# A nanobody against fungal TRM112

The target is the fungal multifunctional methyltransferase subunit TRM112.

Target sequence: MRLITHNMLQCHAKGCDPSQSYPLELKEVQLESLDAEYSEDFIRRLIPKLDWNVLVHTAFALGVAELPKELPDVQDEAFLRKVHQVALETRVKEAQMVCNGCGHVYPIKDGVPNMLLQDNEV

Starting nanobody, numbered sequentially along the chain: EVQLVESGGGVVQPGRSLRLSCAASGFDIFFYDNHWVRQAPGKGLEWIGNIDMGGDTNYNPSLKSLVTISRDDSTNTLYLQMNSLRAEDTAIYYCARSLLPGEGGYLTYWGKGTLVTVSS

A model of the two together, with the target as the first chain:
């Protein structure tokens, strides 16, 4: 699961408070790097679609990068390449994704998050 | 909430071209791996191709010269361009989306399909 994917995921368990369903907390994390083709145009289009605060906090908590807390007014190539590395080239191989609203756990195994719920969980 | 609606199907003469549309709602097509799949009468599902989040396309090798997949992020719409249509291209055409944003995997959300009939 890449960090771009984490940025888009929220809890969907029955009875979860929608105000507490995002972001999912990553615990017991094993990371790996991917090689992804860099596109400046794609990264410029991506950035306004991200929850920037969640990406910054996640990157820091995982020890991947220190991103600026606020988006820079000038987004030079070095900044865009750093966003690319953090969002697209950082993969969570193993973890537990925990909802802080309801405590439901979404395991990540071999880079694949299990977002499926049992019938009694929906 | 998540909906995919195919359109642009109908009766078309052999040798003509046709463009199908898939209007997406309840999600941003930008983040997903989006596919076209077809089912000819009495046949199984045939994968046509996909367009991923990065805009990269992959095609079924048997169809690669005949089809083009594109998307328009501003209208949240997926497209299938088909050229040199043949009677064997008569099928129901579906658009489908992967389960997770930014990830490949099994197709979870499907449209209702649009019928293309190539008259001979």
């Amino acid at each position: 699961m890449r960090l771009i994917t984490h940025n888009m995921l929220q809890c969907h368990a029955k009875g979860c408070d929608p105000s507490q369903s995002y972001p999912l907390e990553l615990k017991e994390v094993q990371l790996e790097s991917l090689d992804a083709e860099y596109s400046e145009d794609f990264i410029r289009r991506l950035i306004p679609k991200l929850d920037w605060n969640v990406l910054v906090h996640t990157a820091f908590a995982l020890g991947v990068a220190e991103l600026p807390k606020e988006l820079p007014d000038v987004q030079d190539e070095a900044f865009l390449r750093k966003v690319h590395q953090v969002a697209l080239e950082t993969r969570v191989k193993e973890a537990q994704m925990v909802c802080n609203g309801c405590g439901h756990v979404y395991p990540i195994k071999d880079g694949v998050p299990n977002m499926l719920l049992q019938d009694n969980e929906v | 909430e998540v909906q995919l609606v195919e359109s642009g199907g109908g009766v078309v003469q052999p040798g003509r071209s046709l463009r199908l549309s898939c209007a997406a709602s309840g999600f941003d097509i930008f983040f997903y791996d989006n596919h076209w799949v077809r089912q000819a009468p009495g046949k199984g599902l045939e994968w046509i191709g996909n367009i991923d989040m990065g805009g990269d396309t992959n095609y079924n090798p048997s169809l690669k010269s005949l089809v083009t997949i594109s998307r328009d992020d501003s209208t949240n719409t997926l497209y299938l361009q088909m050229n040199s249509l043949r009677a064997e291209d008569t099928a129901i055409y579906y658009c489908a989306r992967s389960l997770l944003p930014g990830e490949g995997g099994y197709l979870t959300y499907w449209g209702k399909g649009t019928l293309v009939t190539v008259s001979s």

All structures and binding effects here are computed rather than measured, and they may be mistaken.

## CDR1 and CDR3

Our model suggests that phenylalanine 31 to glutamine, with glutamate 103 to asparagine, greatly hinders recognition of the target. In the starting design, Phe31 of CDR1 lies against target Ile4, Met8, Leu46 and Lys49, while Glu103 of CDR3 hydrogen-bonds to target Thr5 and the Arg2 backbone. The variant cannot be placed reliably, perhaps because small amides replace neither the ring's bulk nor glutamate's reach.

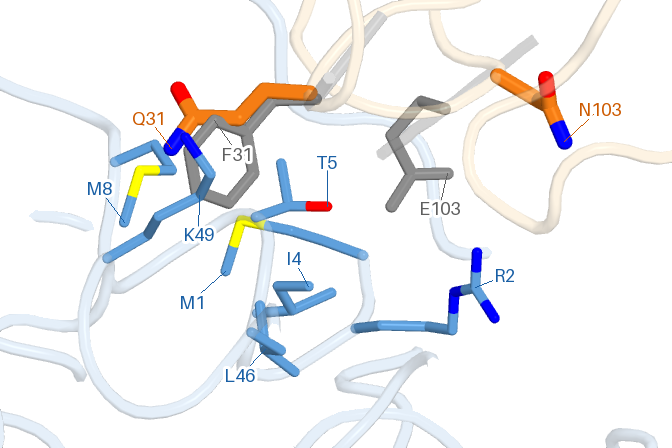
Phenylalanine 31 to glutamine and glutamate 103 to asparagine on the earlier pose, with old side chains gray, new ones orange and target residues, including Arg2, Thr5 and Met8, blue. Here and below, any dashes link polar atoms that lie close in one sampled model; a bond that most other predictions lack is treated as absent in the text.

The variant with leucine 99 to serine and glycine 104 to proline is predicted to bind the target better. Neither CDR3 position makes steady contact before or after, though proline may stiffen the loop. Binder Asp56 also ceases to sit near the like-charged target Glu37. This variant becomes the working design.

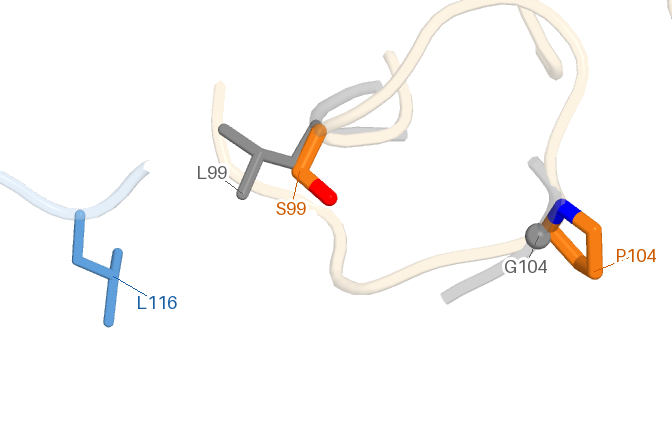
Leucine 99 to serine and glycine 104 to proline, with target Leu116.

Against the target, phenylalanine 30 to arginine with phenylalanine 31 to serine makes for a far worse predicted binder. Phe30 normally rests on target Phe42, Arg45, Leu46 and Lys49. Without the two CDR1 rings, no dependable pose emerges. Lost nonpolar packing is a likely cause, and the target's positive charges may also repel arginine.

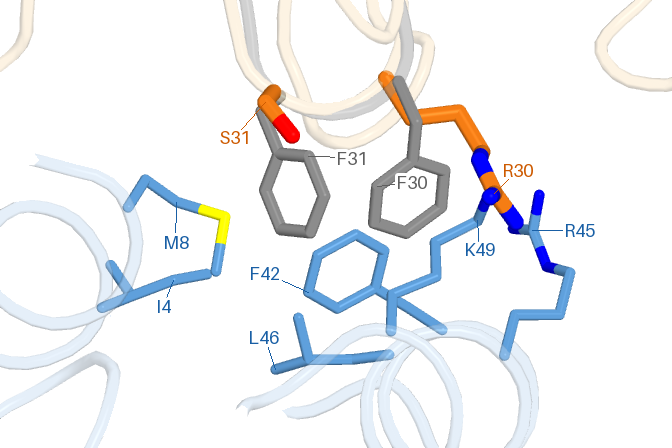
Phenylalanine 30 to arginine and phenylalanine 31 to serine, overlaid on the earlier pose by target Met8, Phe42 and Leu46.

## CDR2 and its neighbouring loops

Predicted binding verdict for phenylalanine 31 to tyrosine with glycine 54 to aspartate: much worsened. Tyrosine brings a hydroxyl to a largely nonpolar site, while aspartate adds charge where CDR2 only grazes target Phe42. Either could be costly to bury, but the variant's placement is uncertain.

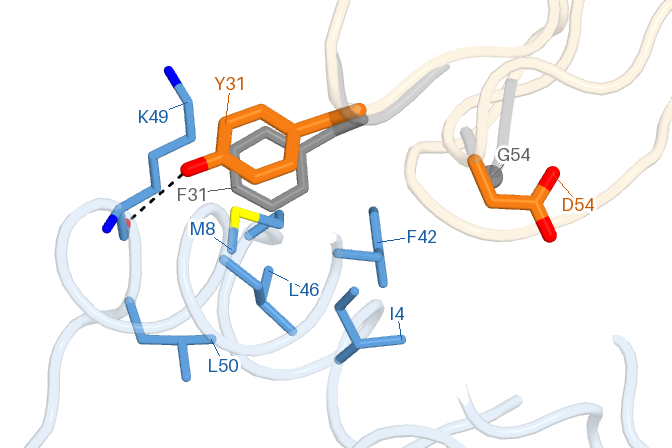
Phenylalanine 31 to tyrosine and glycine 54 to aspartate, with target Met8, Phe42 and Leu46.

Relative to the working design, phenylalanine 31 to tyrosine with glycine 102 to alanine makes the modelled interaction far weaker. The binder's Gly102 backbone normally hydrogen-bonds to target Arg2, and even a methyl group might crowd it. With no trustworthy pose, that effect cannot be separated from the tyrosine's.

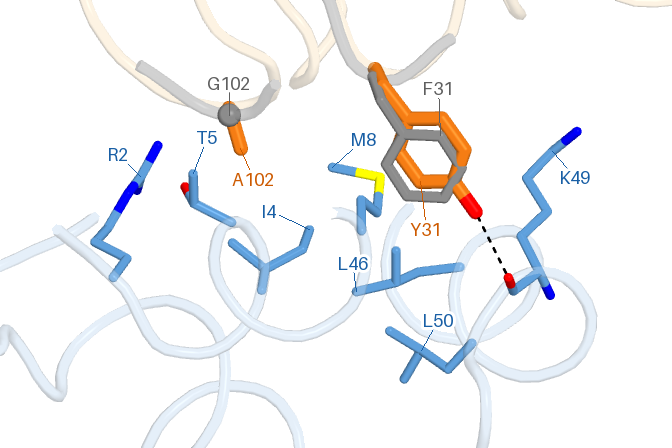
Phenylalanine 31 to tyrosine and glycine 102 to alanine, with target Arg2, Ile4 and Met8.

Our model suggests that methionine 53 to tyrosine, with proline 101 to glycine, severely hinders recognition. Binder Met53 ordinarily touches target Ile4 and Phe42, while Pro101 meets target Met8 and Leu9 and makes a backbone hydrogen bond to Thr5. The variant finds no clear position, possibly because tyrosine is too bulky or glycine loosens CDR3.

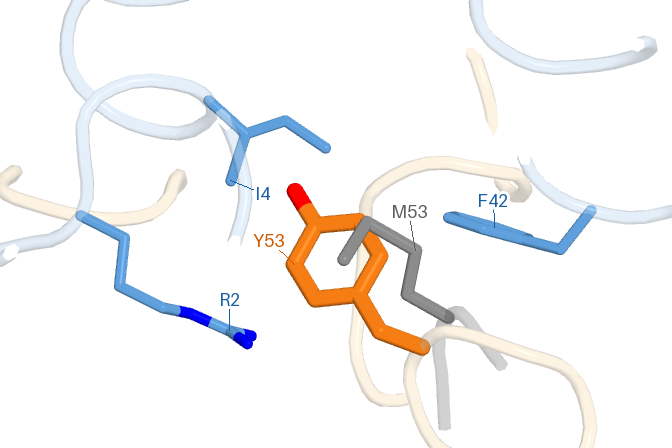
Methionine 53 to tyrosine, overlaid on the earlier pose by target Arg2, Ile4 and Phe42.

The variant with methionine 53 to leucine and glutamate 103 to proline is expected to bind far worse. Branched leucine may fit target Ile4 and Phe42 less well than flexible methionine, and proline has no side-chain group to take over glutamate's hydrogen bonding. Both are inferences, as the complex is not modelled with confidence.

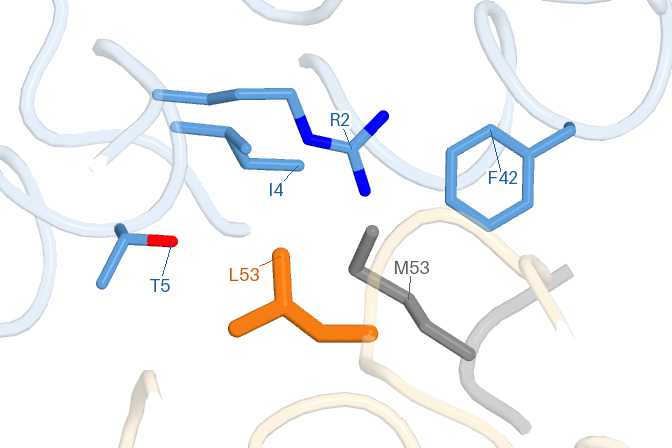
Methionine 53 to leucine, with target Ile4 and Phe42.

## Loop positions around the contact surface

Against the target, asparagine 34 to leucine with aspartate 52 to arginine makes for a better predicted binder. Neither the CDR1 site nor the CDR2 site touches the target steadily in either form, and binder Asp56 returns to the vicinity of target Glu37. The contacts do not explain the gain. Both substitutions join the working design.

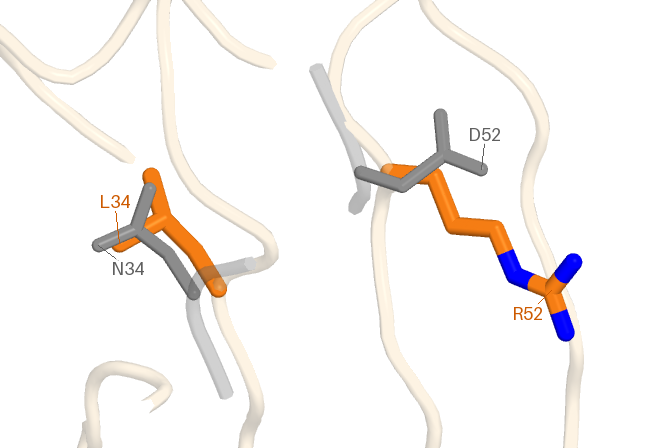
Asparagine 34 to leucine and aspartate 52 to arginine, with no target residue near enough to draw.

Computed binding verdict for tyrosine 106 to proline with leucine 107 to proline: improved. These CDR3 positions have no lasting target contact before or after, and binder Glu103 gives up its packing against target Met1. The prolines may help by restricting the loop's shape. Both are carried forward.

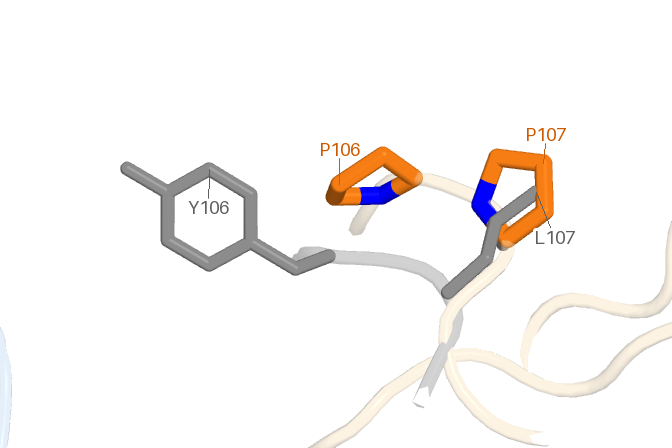
Tyrosine 106 to proline and leucine 107 to proline, with no target residue in drawing range.

## The target's helical face and N-terminus

Relative to the working design, phenylalanine 30 to tyrosine with phenylalanine 31 to leucine makes the predicted interaction much weaker. Tyr30 gains a hydrogen bond to the target's Phe42 backbone but loses Leu46. Leu31 keeps only target Met8, releasing Ile4, Leu46 and Lys49. The new bond apparently cannot repay the lost packing.

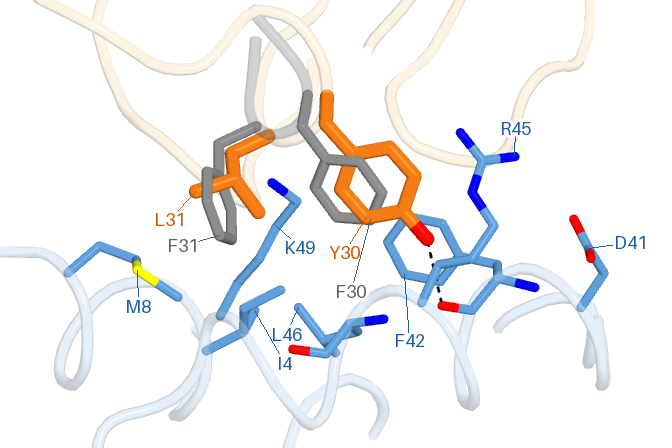
Phenylalanine 30 to tyrosine and phenylalanine 31 to leucine, with target Met8, Phe42 and Leu46.

Our model suggests that aspartate 28 to glycine, with glycine 102 to glutamine, sharply hinders recognition. The first substitution removes the CDR1 carboxylate that forms a salt bridge with target Lys49. The second adds a long side chain where the binder's backbone bonds to target Arg2. Either might explain why no convincing pose appears.

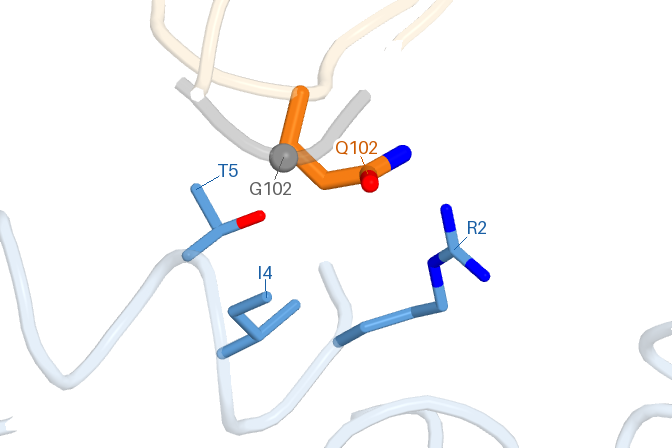
Glycine 102 to glutamine, with target Arg2, Ile4 and Thr5.

The variant with phenylalanine 30 to tyrosine and glutamate 103 to aspartate is predicted to bind much worse. Tyr30 keeps the ring's packing partners and adds hydrogen bonds to the target backbone at Phe42 and Leu46. Asp103 still bonds to target Thr5 but no longer packs against it, and trades the Arg2 backbone bond for a salt bridge with that residue. These contacts do not readily explain the drop, though burying a hydroxyl or shortening the acid may carry a cost.

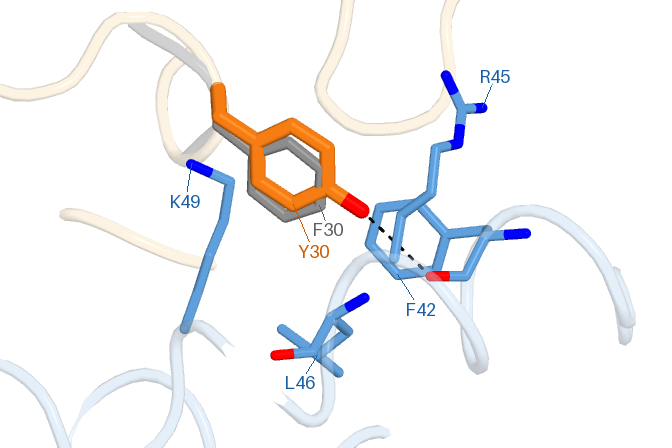
Phenylalanine 30 to tyrosine, with target Phe42, Arg45, Leu46 and Lys49.

Against the target, aspartate 28 to glutamine with phenylalanine 30 to glutamine makes for a far poorer binder in the model. Both glutamines merely brush target Lys49, so the salt bridge and the ring's packing disappear together. These losses seem to outweigh added packing between binder Pro101 and target Thr5.

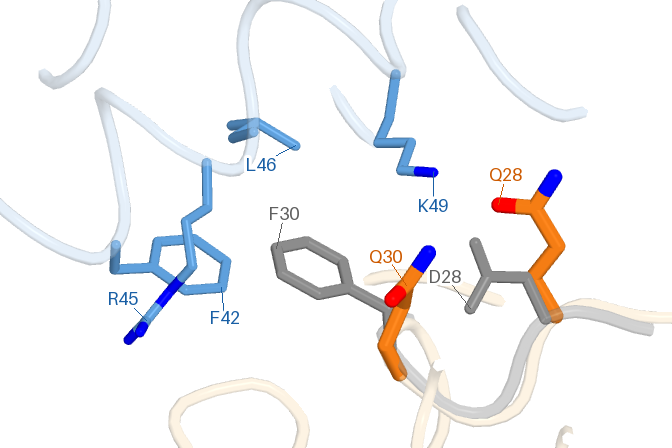
Aspartate 28 to glutamine and phenylalanine 30 to glutamine, with target Phe42 and Lys49.

Predicted binding verdict for phenylalanine 30 to methionine with methionine 53 to valine: greatly worsened. Met30 reaches the same target residues as the ring, perhaps less snugly, while the shorter Val53 keeps target Phe42 but loses Ile4. Binder Arg71 also approaches the like-charged target Arg45. New contacts from binder Gly102 to target Thr5 and binder Glu103 to target Met1 do not appear to compensate.

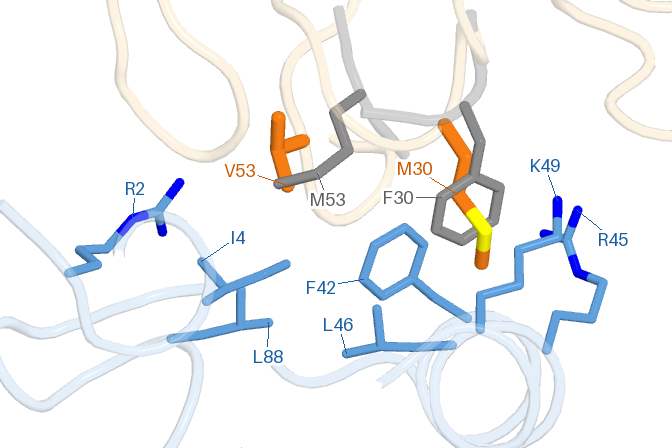
Phenylalanine 30 to methionine and methionine 53 to valine, with target Ile4, Phe42 and Arg45.

Relative to the working design, phenylalanine 30 to tryptophan with methionine 53 to asparagine makes the computed interaction far weaker. Trp30 retains phenylalanine's partners and binder Pro101 gains packing against target Thr5, but Asn53 holds only target Phe42. As with valine, losing target Ile4 may matter, although the larger ring could also fit poorly.

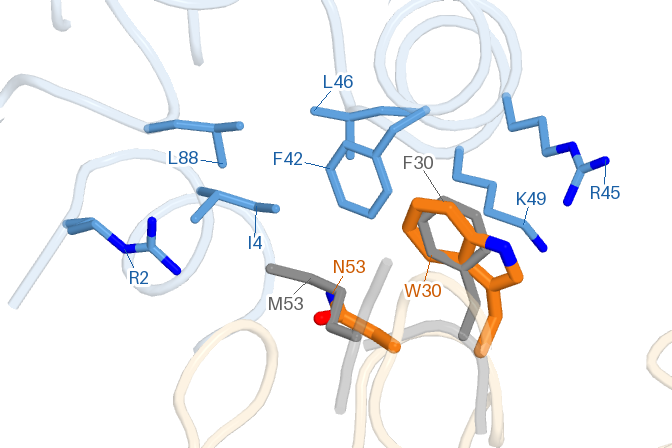
Phenylalanine 30 to tryptophan and methionine 53 to asparagine, with target Ile4, Phe42 and Leu46.

## The CDR3 tip and the CDR1 contacts

Our model suggests that proline 101 to asparagine, with glutamate 103 to tyrosine, strongly hinders recognition. Asn101 loses target Met8 and Leu9 and only skims Thr5. Binder Tyr103 and Pro104 now lean on target Val112, and the hydrogen bonds from binder positions 101 to 103 are gone. The loop appears to slip away from the target's N-terminus.

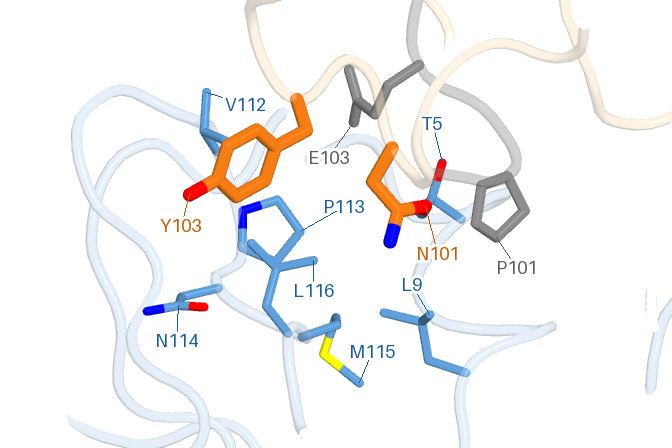
Proline 101 to asparagine and glutamate 103 to tyrosine, with the old binder overlaid on the new pose by target Thr5, Leu9 and Val112.

The variant with aspartate 28 to asparagine and phenylalanine 31 to tyrosine is expected to bind far worse. Neutral Asn28 has only a glancing contact with target Lys49 in place of the salt bridge. Tyr31 keeps target Met8 and Lys49 but loses Ile4 and Leu46, consistent with a hydroxyl being ill suited to this nonpolar patch.

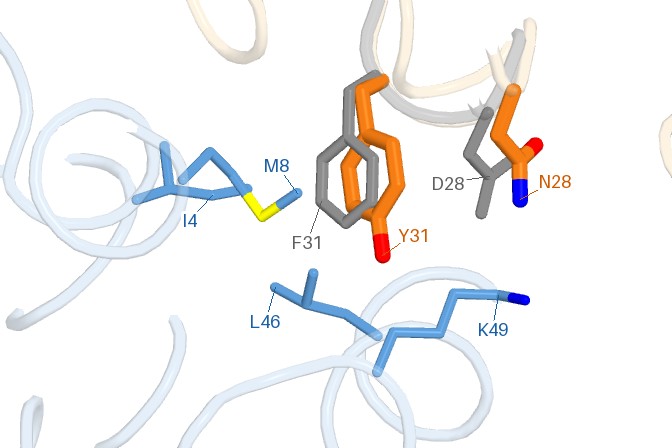
Aspartate 28 to asparagine and phenylalanine 31 to tyrosine, with target Ile4, Met8, Leu46 and Lys49.

Against the target, phenylalanine 30 to glutamine with leucine 100 to tryptophan makes for a much worse predicted binder. Binder Leu100 ordinarily sits against target Pro113, where tryptophan may be too large. The pose is unreliable, however, and losing the CDR1 ring could be enough by itself.

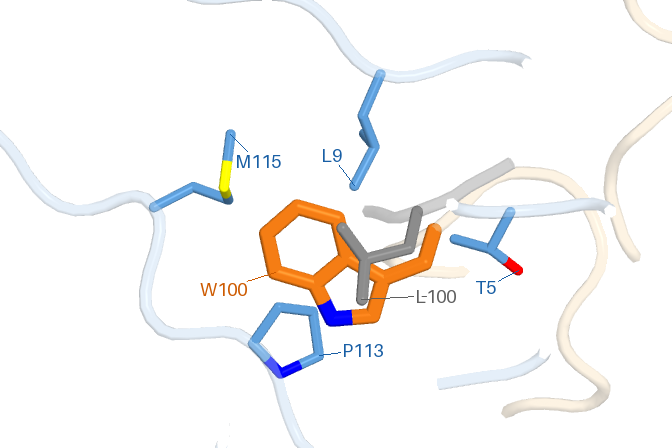
Leucine 100 to tryptophan, with target Leu9, Pro113 and Met115.

## What TRM112 wants from a binder

The best design carries asparagine 34 to leucine, aspartate 52 to arginine, leucine 99 to serine, and prolines replacing glycine 104, tyrosine 106 and leucine 107. It is predicted to bind far better than the start, with a confidently modelled interface.

Best design: EVQLVESGGGVVQPGRSLRLSCAASGFDIFFYDLHWVRQAPGKGLEWIGNIRMGGDTNYNPSLKSLVTISRDDSTNTLYLQMNSLRAEDTAIYYCARSSLPGEPGPPTYWGKGTLVTVSS

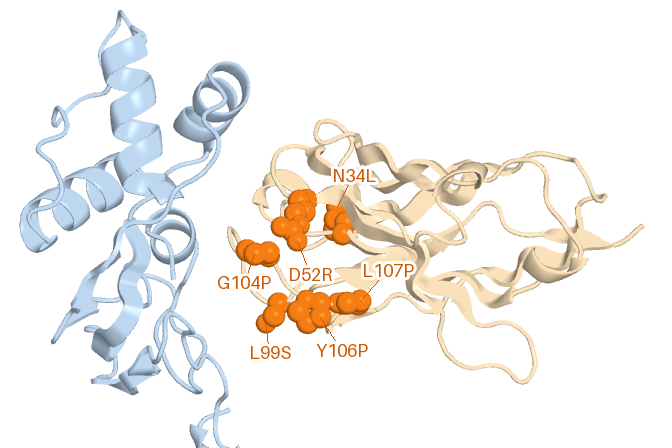
The whole final complex, with the target pale blue, the binder pale orange and side chains that differ from the start as orange spheres.

The predictions favor a nonpolar core, with binder Phe30 against target Phe42, Arg45, Leu46 and Lys49, and binder Phe31 against target Ile4, Met8, Leu46 and Lys49. Beside it, they favor a flexible methionine at binder position 53 spanning target Ile4 and Phe42, and an aspartate at 28 paired with target Lys49.

In CDR3, they favor Leu100 on target Pro113, Pro101 on target Met8 and Leu9 with its backbone bonded to Thr5, a compact Gly102 at target Arg2, and a long, acidic Glu103 reaching target Thr5 and the Arg2 backbone. Substitutions come in pairs throughout, so no single residue's contribution is isolated.

The predictions disfavor adding polarity to the core, resizing its side chains, neutralizing binder Asp28 or remodelling the CDR3 tip, even where new hydrogen bonds appear. They favor keeping those contacts and varying nearby loop positions that make no steady contact, including with prolines that may hold CDR3 in shape.